A tryptophan at the heart of a small target, and the antibody built around it

A helical tryptophan forms the centre of this site. The target is a DUF2442 domain-containing protein from Nitrospira, and the binder is an antibody Fv, one heavy and one light variable domain. Every structure and every binding outcome below is computed, not measured.

Target sequence: MVTNEPRISTIEVSDETITAQLTDGRKISVPLVWSWRLTNATPEQRKNFQIIGNGHGVHWPDVDEDISAIGMLEGLPARPVKHPV

Starting design, heavy chain then light chain: VH: EVQLQESGPSLVKPSQTLSLTCSVTGDSSKILFWSWIRKFPGNKLEYMGYINILDITYYHPSLKSRISITRDTSKNQYYLQLNSVTTEDTATYYCASLQQNVWGAGTTVTVSS VL: DIVLTQSPATLSVTPGDSVSLSCRASQSVLNQLHWYQQKSHESPRLLIKYASTLESGIPSRFSGSGSGTDFTLSINSVETEDFGMYFCQQGYDPTVTFGGGTKLEIK

Predicted structure:
Amino acid sequence: MVTNEPRISTIEVSDETITAQLTDGRKISVPLVWSWRLTNATPEQRKNFQIIGNGHGVHWPDVDEDISAIGMLEGLPARPVKHPV
Amino acid sequence: EVQLQESGPSLVKPSQTLSLTCSVTGDSSKILFWSWIRKFPGNKLEYMGYINILDITYYHPSLKSRISITRDTSKNQYYLQLNSVTTEDTATYYCASLQQNVWGAGTTVTVSS
Amino acid sequence: DIVLTQSPATLSVTPGDSVSLSCRASQSVLNQLHWYQQKSHESPRLLIKYASTLESGIPSRFSGSGSGTDFTLSINSVETEDFGMYFCQQGYDPTVTFGGGTKLEIK
């Protein structure tokens, strides 16, 4: 079986970015504003995350937000975002 | 400290476009979303929408066909356009950053013949 | 839209009374419920954020409680400067909504 899907080992939410550390050594950052719920979360809520799906995703229970490892790598926002026209 | 101030016409005729400017002074480096909110006669508040630091917009569905929010970062200004106004658009208009708890003083716009 | 229903619509009190204002959401907003005061000719003033956290500079006679769908703003010993409009606001959804407001007025 080929297991080339990315896995998240930990994640950090700053005032500007969401940064995932992957198990294969890569680091990927996406803009914080991709997540309305993490943008509007307290620092404590941002730190309260759970790695789910054996690293395929992350859940923040305090704000009901989910982000997938594949979503971060492919540039898919965690939530619907209107693109500029 | 950051400050927001609305400017624009106080009287607009029905069917015209309402255009407002939000001018930002002070340190705006922590603002991620710039919002427009209005208060109707009778004290009802309506969130109209936002533009964020990536120039991505969100508009309230009831306004989507006639609202536009834009910005000019070189002037540190944010703009609201509301097309085809009616007397029901008479309100006090605020620009705000909800996340930073910063509100403009508001500007009252009357839509009348 | 997430509907926020505030009650009562009007609350008539004497200074020194203690009061509670209700905000009920049509679906859970977790703790993403905030309380504002607005006096005539002023912009909204944030009192309570995240249901129960007092905003800096707001008197401690204000407090908030609740989570999910049912929220309460309490004012212990109302002062004359407290009369005005009070709104709840949810920030859980990008379609931000406000409650219809409670008017706090002198009896």
């Amino acid at each position: 079986m080929v297991t080339n899907e990315p896995r998240i080992s930990t994640i950090e939410v700053s005032d500007e970015t969401i940064t995932a550390q992957l198990t294969d050594g890569r680091k990927i950052s996406v803009p914080l504003v991709w997540s309305w719920r993490l943008t509007n979360a307290t620092p404590e809520q941002r730190k309260n995350f759970q790695i789910i799906g054996n690293g395929h995703g992350v859940h923040w229970p305090d704000v009901d937000e989910d982000i997938s490892a594949i979503g971060m790598l492919e540039g898919l926002p965690a939530r619907p975002v209107k693109h500029p026209v | 400290e950051v400050q927001l101030q609305e400017s624009g016409p106080s009287l607009v005729k029905p069917s015209q476009t309402l255009s407002l400017t939000c001018s930002v002074t002070g340190d705006s480096s922590k603002i991620l979303f710039w919002s427009w909110i209005r208060k109707f006669p009778g004290n009802k508040l309506e969130y109209m929408g936002y533009i964020n630091i990536l120039d991505i917009t969100y508009y309230h569905p009831s306004l989507k066909s006639r609202i536009s929010i834009t910005r000019d970062t070189s002037k540190n200004q944010y703009y609201l356009q509301l097309n085809s106004v009616t007397t029901e658009d008479t309100a006090t208009y605020y620009c705000a950053s909800l996340q930073q708890n910063v509100w403009g003083a508001g500007t009252t716009v009357t839509v009348s013949s | 839209d997430i509907v926020l229903t505030q009650s009562p619509a009007t609350l008539s009190v004497t200074p020194g009374d203690s009061v509670s204002l209700s905000c009920r959401a049509s679906q859970s907003v977790l703790n993403q419920l905030h309380w504002y005061q607005q006096k005539s000719h002023e912009s909204p003033r944030l009192l309570i954020k995240y249901a129960s956290t007092l905003e800096s500079g707001i008197p401690s006679r204000f407090s908030g409680s609740g989570s999910g769908t049912d929220f309460t703003l309490s004012i212990n010993s109302v002062e004359t400067e407290d009369f005005g409009m009070y709104f709840c606001q949810q920030g859980y959804d990008p379609t931000v909504t406000f409650g219809g407001g409670t008017k706090l007025e002198i009896k």

Residues are numbered sequentially along each chain. The tryptophan is the target's W36. In the starting model, heavy-chain F33 and Y50 pack against it, as do light-chain P94 and V96, while light-chain G91 hydrogen-bonds to it through its backbone. Around it lie greasy V33 and P31, polar T39, N40 and Q45, basic R37 and acidic D64. Each design below carries its substitutions on the best design so far, the template.

1. This design combines heavy-chain T57->Q + light-chain Y92->W. T57, in CDR-H2, has no steady target contact; Y92, in CDR-L3, hydrogen-bonds to the target's R37 and D64 and packs on R37. For this variant, the predicted strength of binding shrinks, so the template stays. W92 packs on R37, V63 and D64 and makes a backbone hydrogen bond to W36, while Q57 still touches nothing steadily. The larger indole may simply suit this spot less well.

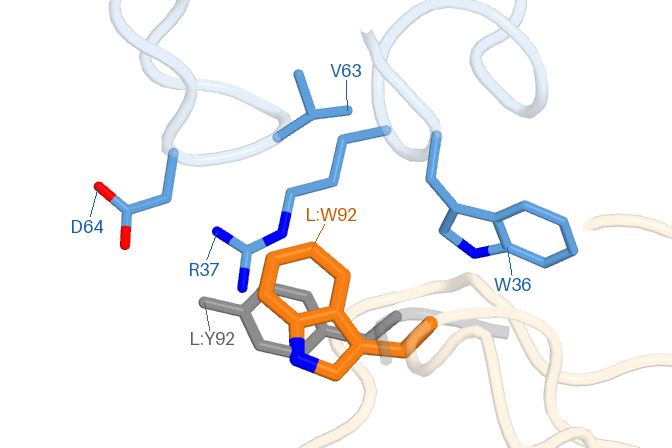
Light-chain Y92->W, with the old side chain in gray, the new one in orange and the target's W36, R37, V63 and D64 in blue. Only one of the repeated predictions is pictured each time, with dashes for its possible hydrogen bonds; only those that persist from model to model count as bonds in the text.

2. The substitutions are light-chain Y92->D + D93->E, neighbours in CDR-L3. Y92 holds R37 and D64 as before; D93 makes only slight contact with W36. Applied to this binder, the pair is predicted to be strongly detrimental to binding the target, and the template stays. The model finds no reliable placement for the variant, so there are no new contacts to read. An acid at 92 could be repelled by the target's D64, though R37 is also close.

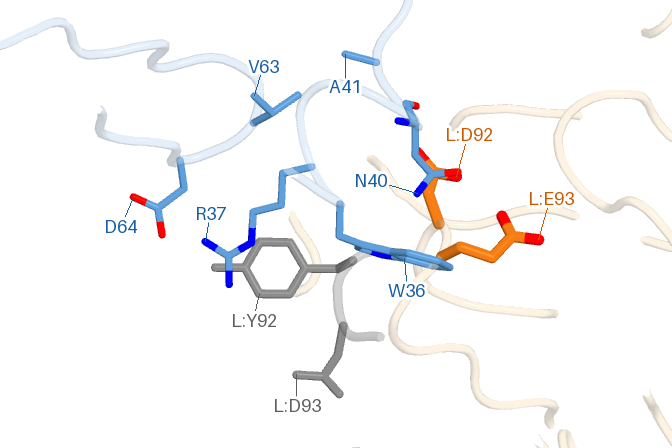
Light-chain Y92->D + D93->E laid onto the earlier design's pose, with the target's W36, R37, N40, A41, V63 and D64.

3. Here heavy-chain L32->G in CDR-H1 joins I56->L in CDR-H2. L32 packs on the target's V33; I56 has no steady contact. Benchmarked against the template, this variant ranks lower for predicted binding and is not kept. G32 leaves only a trace of contact with V33, and L56 grazes P77. Heavy-chain L54 gains packing on W34, and light-chain Y50 on N40. Glycine has no side chain to cover V33, which probably costs more than these contacts return.

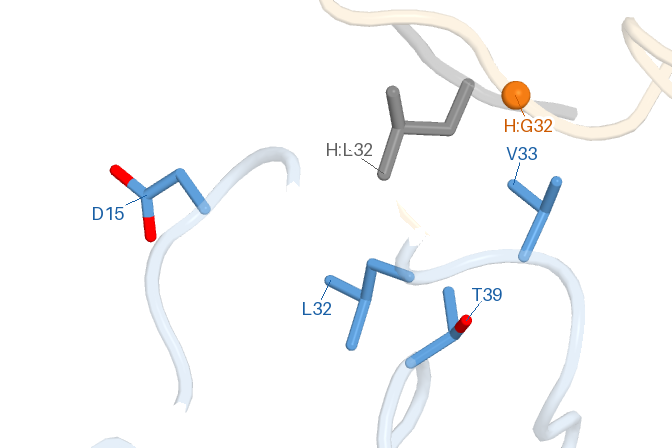
Heavy-chain L32->G, with the target's D15, L32, V33 and T39.

4. Two CDR-H2 substitutions come together, heavy-chain I56->G + Y58->N. Neither original residue has a steady target contact. With both applied, binding to the target is presumably enhanced, according to the model, and this design becomes the new template. G56 and N58 make no steady contact either, so the interface does not explain the gain, nor show which substitution matters.

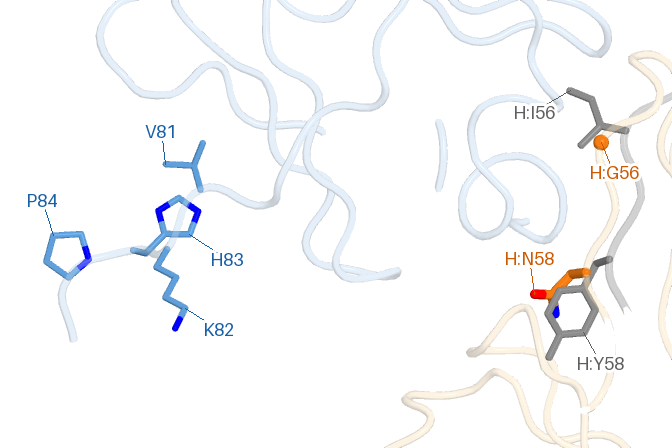
Heavy-chain I56->G + Y58->N, with the target's V81, K82, H83 and P84.

5. This design carries heavy-chain I53->M + light-chain Y50->A. I53, in CDR-H2, packs on V33; Y50, in CDR-L2, hydrogen-bonds to the backbone of N40 and packs on T42. Applied to the template, the pair strongly disfavors predicted binding and is dropped. M53 still packs on V33, but A50 has no steady contact, and the whole pose shifts, bringing light-chain P94 onto P80. Alanine has neither the hydroxyl nor the ring of tyrosine, a likely part of the loss.

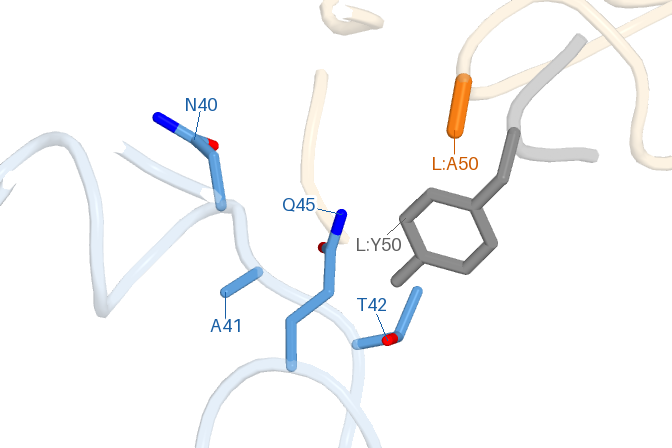
Light-chain Y50->A, with the target's N40, A41, T42 and Q45.

6. The substitutions are light-chain N31->T + G91->F. N31, in CDR-L1, hydrogen-bonds to the target's Q45; G91, in CDR-L3, makes a backbone hydrogen bond to W36. For this variant, the predicted strength of binding grows, and it becomes the template. F91 keeps the backbone bond and adds packing on N40. T31 only brushes Q45, but light-chain Q32 now hydrogen-bonds to it, and Y92 also packs on D64. The surface phenylalanine adds is a plausible contributor.

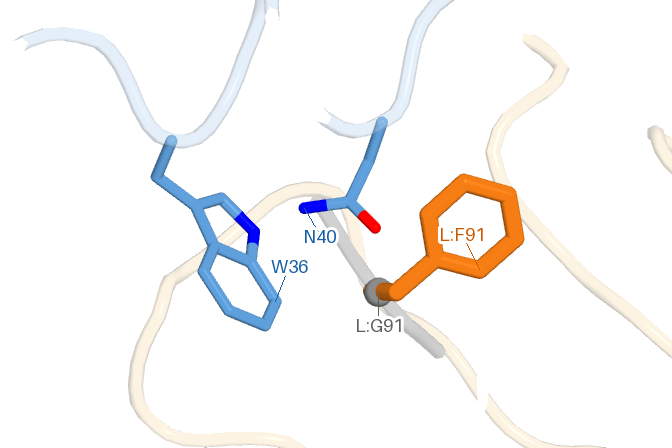
Light-chain G91->F, with the target's W36 and N40.

7. Heavy-chain F33->T is paired with light-chain Q32->Y. F33, in CDR-H1, packs on V33, W36 and T39; Q32, in CDR-L1, hydrogen-bonds to Q45. Applied to this binder, the pair is predicted to be severely detrimental to binding the target, so the template stands. The model cannot settle on a pose, leaving no contacts to compare. Threonine is small and lacks an aromatic ring, so lost cover over W36 is a reasonable suspicion.

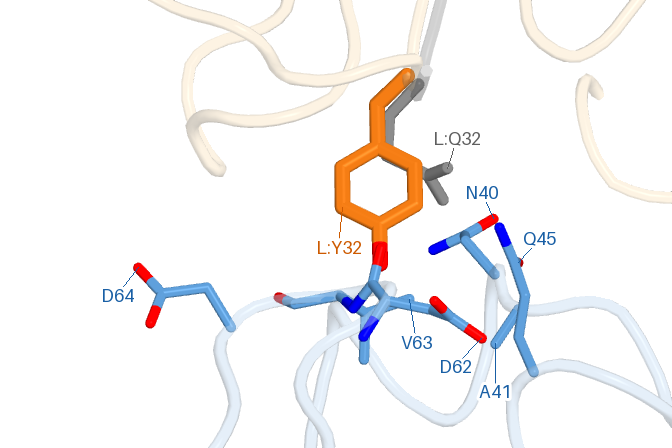
Light-chain Q32->Y laid onto the earlier design's pose, with the target's N40, A41, Q45, D62, V63 and D64.

8. Two CDR-H3 neighbours change, heavy-chain Q99->N + Q100->E. Q99 hydrogen-bonds to the target's N40 and packs on it; Q100 has no steady contact. Benchmarked against the template, the variant ranks about equally for predicted binding and is not carried forward. The shorter N99 makes only slight contact with N40, and E100 still makes none. The hydrogen bond from Q99 therefore seems to add little in this model.

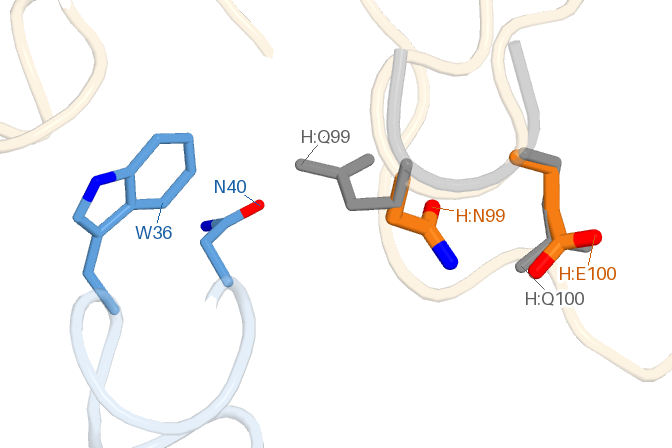
Heavy-chain Q99->N + Q100->E, with the target's W36 and N40.

9. This design has heavy-chain L32->K + Q99->T. L32 packs on V33, and Q99 both hydrogen-bonds to and packs on N40. With both applied, binding to the target is presumably enhanced, by the model's estimate, and the design becomes the template. K32 packs on V33 and T39 and hydrogen-bonds to the backbone of D15; T99 has only a faint contact with N40. Lysine probably helps by joining a long aliphatic chain to a polar end.

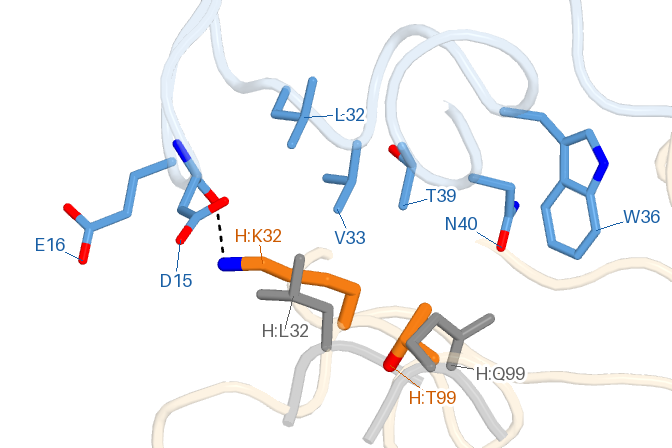
Heavy-chain L32->K + Q99->T, with the target's D15, E16, L32, V33, W36, T39 and N40.

10. The substitutions are heavy-chain K32->R + light-chain D93->V. K32 holds the D15 backbone, V33 and T39; D93 lightly touches W36. Applied to the template, the pair strongly disfavors predicted binding and is set aside. R32 forms a salt bridge with E16 and packs on V33, but loses D15 and T39. V93 lightly touches W36 and R37. The pose shifts: heavy-chain F33 trades N40 for V33, and light-chain Q32 loses Q45. The new salt bridge apparently does not repay those losses.

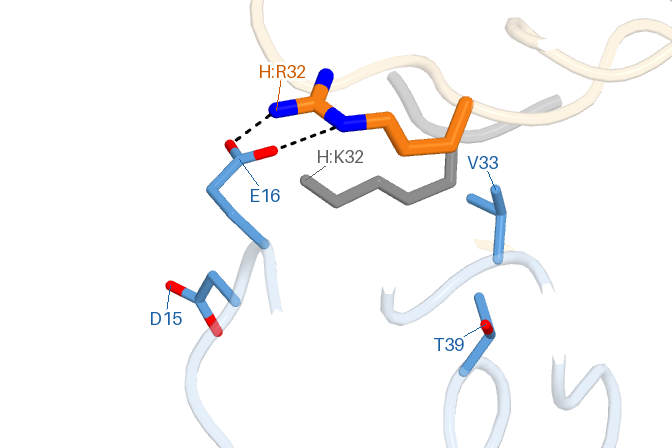
Heavy-chain K32->R, with the target's D15, E16, V33 and T39.

11. Heavy-chain N52->T in CDR-H2 comes with light-chain P94->R in CDR-L3. N52 has slight contact with V33; P94 packs on W36. For this variant, the predicted strength of binding shrinks, and the template is unchanged. T52 touches V33 as lightly as before, and R94 still packs on W36 but sits close to the target's R79. Repulsion between two positive charges is the likeliest cost.

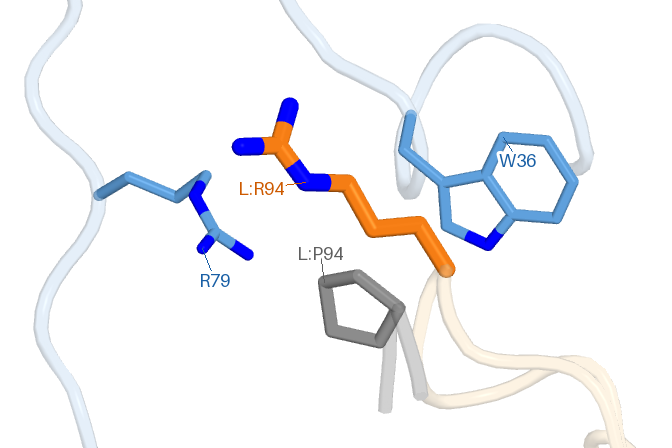
Light-chain P94->R, with the target's W36 and R79.

12. Light-chain F91->Y + P94->Y alters two CDR-L3 positions. F91 packs on N40 and makes a backbone hydrogen bond to W36; P94 packs on W36. Applied to this binder, the pair is predicted to be strongly detrimental to binding the target and is not kept. Both tyrosines reproduce those contacts, yet light-chain Q32 loses its hydrogen bond to Q45, and heavy-chain F33 swaps N40 for V33. These changes only partly account for so large a drop.

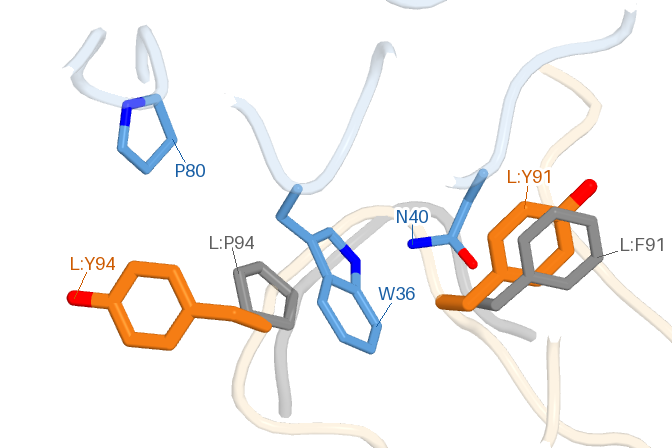
Light-chain F91->Y + P94->Y, with the target's W36, N40 and P80.

13. This design joins heavy-chain Y50->L + light-chain Y92->I. The heavy-chain Y50 packs on W36; Y92 hydrogen-bonds to R37 and D64 and packs on both. Benchmarked against the template, the variant ranks about equally for predicted binding, so the template stays. L50 still packs on W36. I92 keeps R37, by packing and a backbone hydrogen bond, but loses D64. Light-chain D93 gains a salt bridge with R37, and Q32 a hydrogen bond to the backbone of N40, which may balance the loss.

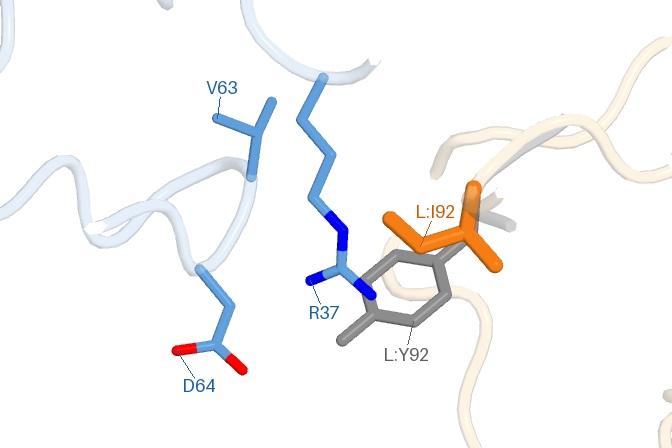
Light-chain Y92->I, with the target's R37, V63 and D64.

14. Heavy-chain L54->V in CDR-H2 accompanies light-chain Y92->A. L54 packs on P31 and V33; Y92 holds R37 and D64. With both applied, binding to the target is presumably maintained at about the same predicted level, and the template is kept. V54 retains V33 but not P31, and A92 retains only a backbone hydrogen bond to R37. Light-chain D93 again forms a salt bridge with R37, a plausible compensation.

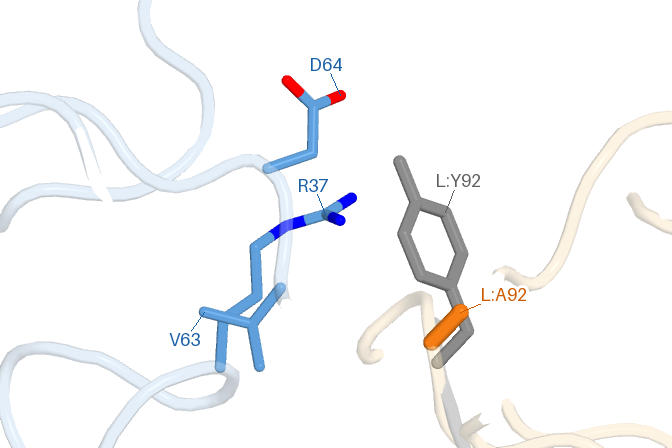
Light-chain Y92->A, with the target's R37, V63 and D64.

15. The substitutions are heavy-chain K32->L + light-chain F91->G. K32 packs on V33 and T39 and hydrogen-bonds to the D15 backbone; F91 packs on N40 and makes a backbone hydrogen bond to W36. Applied to the template, the pair disfavors predicted binding and is not adopted. L32 keeps its packing but loses D15; G91 keeps the backbone bond but loses N40. Light-chain Q32 gains a hydrogen bond to the N40 backbone, and D93 a backbone one to W36. The lost side-chain contacts probably outweigh them.

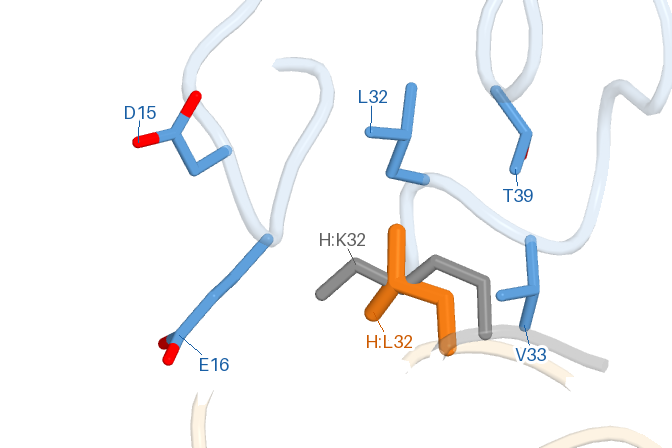
Heavy-chain K32->L, with the target's D15, E16, L32, V33 and T39.

16. Heavy-chain L54->W is combined with light-chain T95->E. L54 packs on P31 and V33; T95, in CDR-L3, has no steady contact. For this variant, the predicted strength of binding shrinks, and the template remains. W54 packs on the same two residues, and E95 touches nothing steadily, so the contacts do not explain the decline. Tryptophan's extra bulk is one possibility.

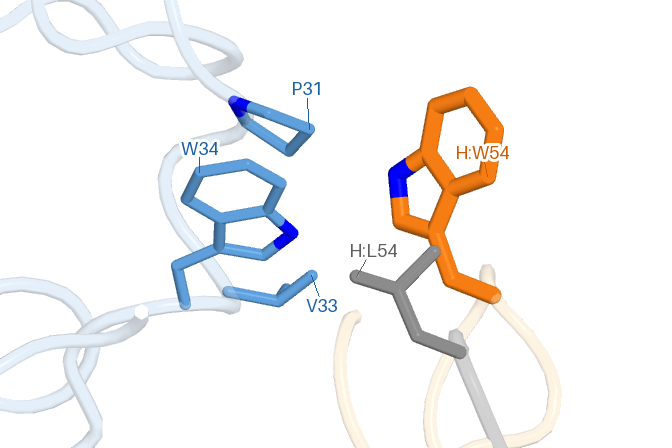
Heavy-chain L54->W, with the target's P31, V33 and W34.

17. This design carries heavy-chain F33->P + light-chain P94->K. F33 packs on W36, T39 and N40, and P94 on W36. Applied to this binder, the pair is predicted to be strongly detrimental to binding the target, and the template holds. The model gives no dependable pose, so new contacts cannot be described. Proline lacks the aromatic ring that covered W36, which may be part of the problem.

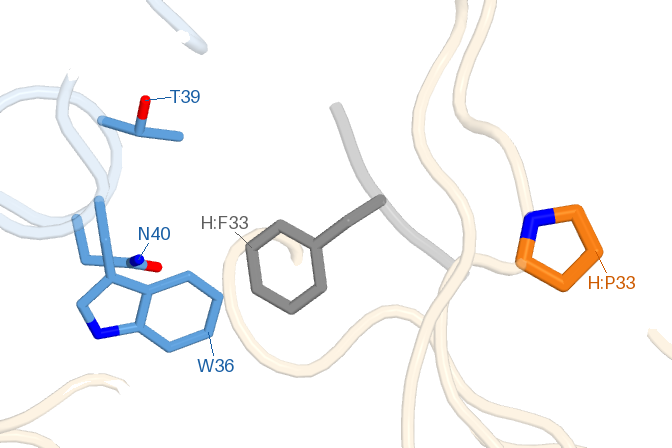
Heavy-chain F33->P laid onto the earlier design's pose, with the target's W36, T39 and N40.

The overall best is the design from paragraph 9. It differs from the start by heavy-chain L32->K, I56->G, Y58->N and Q99->T, and light-chain N31->T and G91->F. Its binding is predicted to be far stronger than the starting design's, with a confidently modelled interface.

Final design, heavy chain then light chain: VH: EVQLQESGPSLVKPSQTLSLTCSVTGDSSKIKFWSWIRKFPGNKLEYMGYINILDGTNYHPSLKSRISITRDTSKNQYYLQLNSVTTEDTATYYCASLTQNVWGAGTTVTVSS VL: DIVLTQSPATLSVTPGDSVSLSCRASQSVLTQLHWYQQKSHESPRLLIKYASTLESGIPSRFSGSGSGTDFTLSINSVETEDFGMYFCQQFYDPTVTFGGGTKLEIK

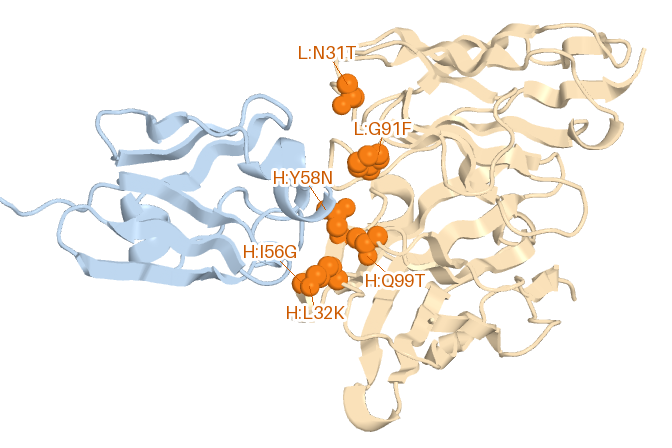
The whole final complex, with the target in pale blue, the binder in pale orange and the side chains that differ from the start as orange spheres.

What this target wants, as far as the predictions go, is a greasy, partly aromatic surface around W36 with polar contacts at its rim. Substitutions came in pairs, so each lesson about a single position is provisional.

The predictions favor phenylalanine at heavy-chain 33, against W36, T39 and N40; both designs that replaced it lost a dependable pose. At heavy-chain 32 they favor lysine, which packs on V33 and T39 and reaches the D15 backbone; glycine, leucine and arginine all appeared in weaker designs. Heavy-chain 54 suits a medium-sized greasy residue: valine held level, while tryptophan came with a loss.

On the light chain, the predictions favor tyrosine at 50, for N40 and T42, and phenylalanine at 91, over glycine or tyrosine. Proline at 94 looks best left alone, especially against positive charge near R79. Position 92 is more forgiving: isoleucine and alanine held level when D93 could bridge to R37, but tryptophan and aspartate appeared in weaker designs. Finally, the gain that came with heavy-chain I56->G + Y58->N is a reminder that residues without steady target contact can still matter, for reasons the contacts do not show.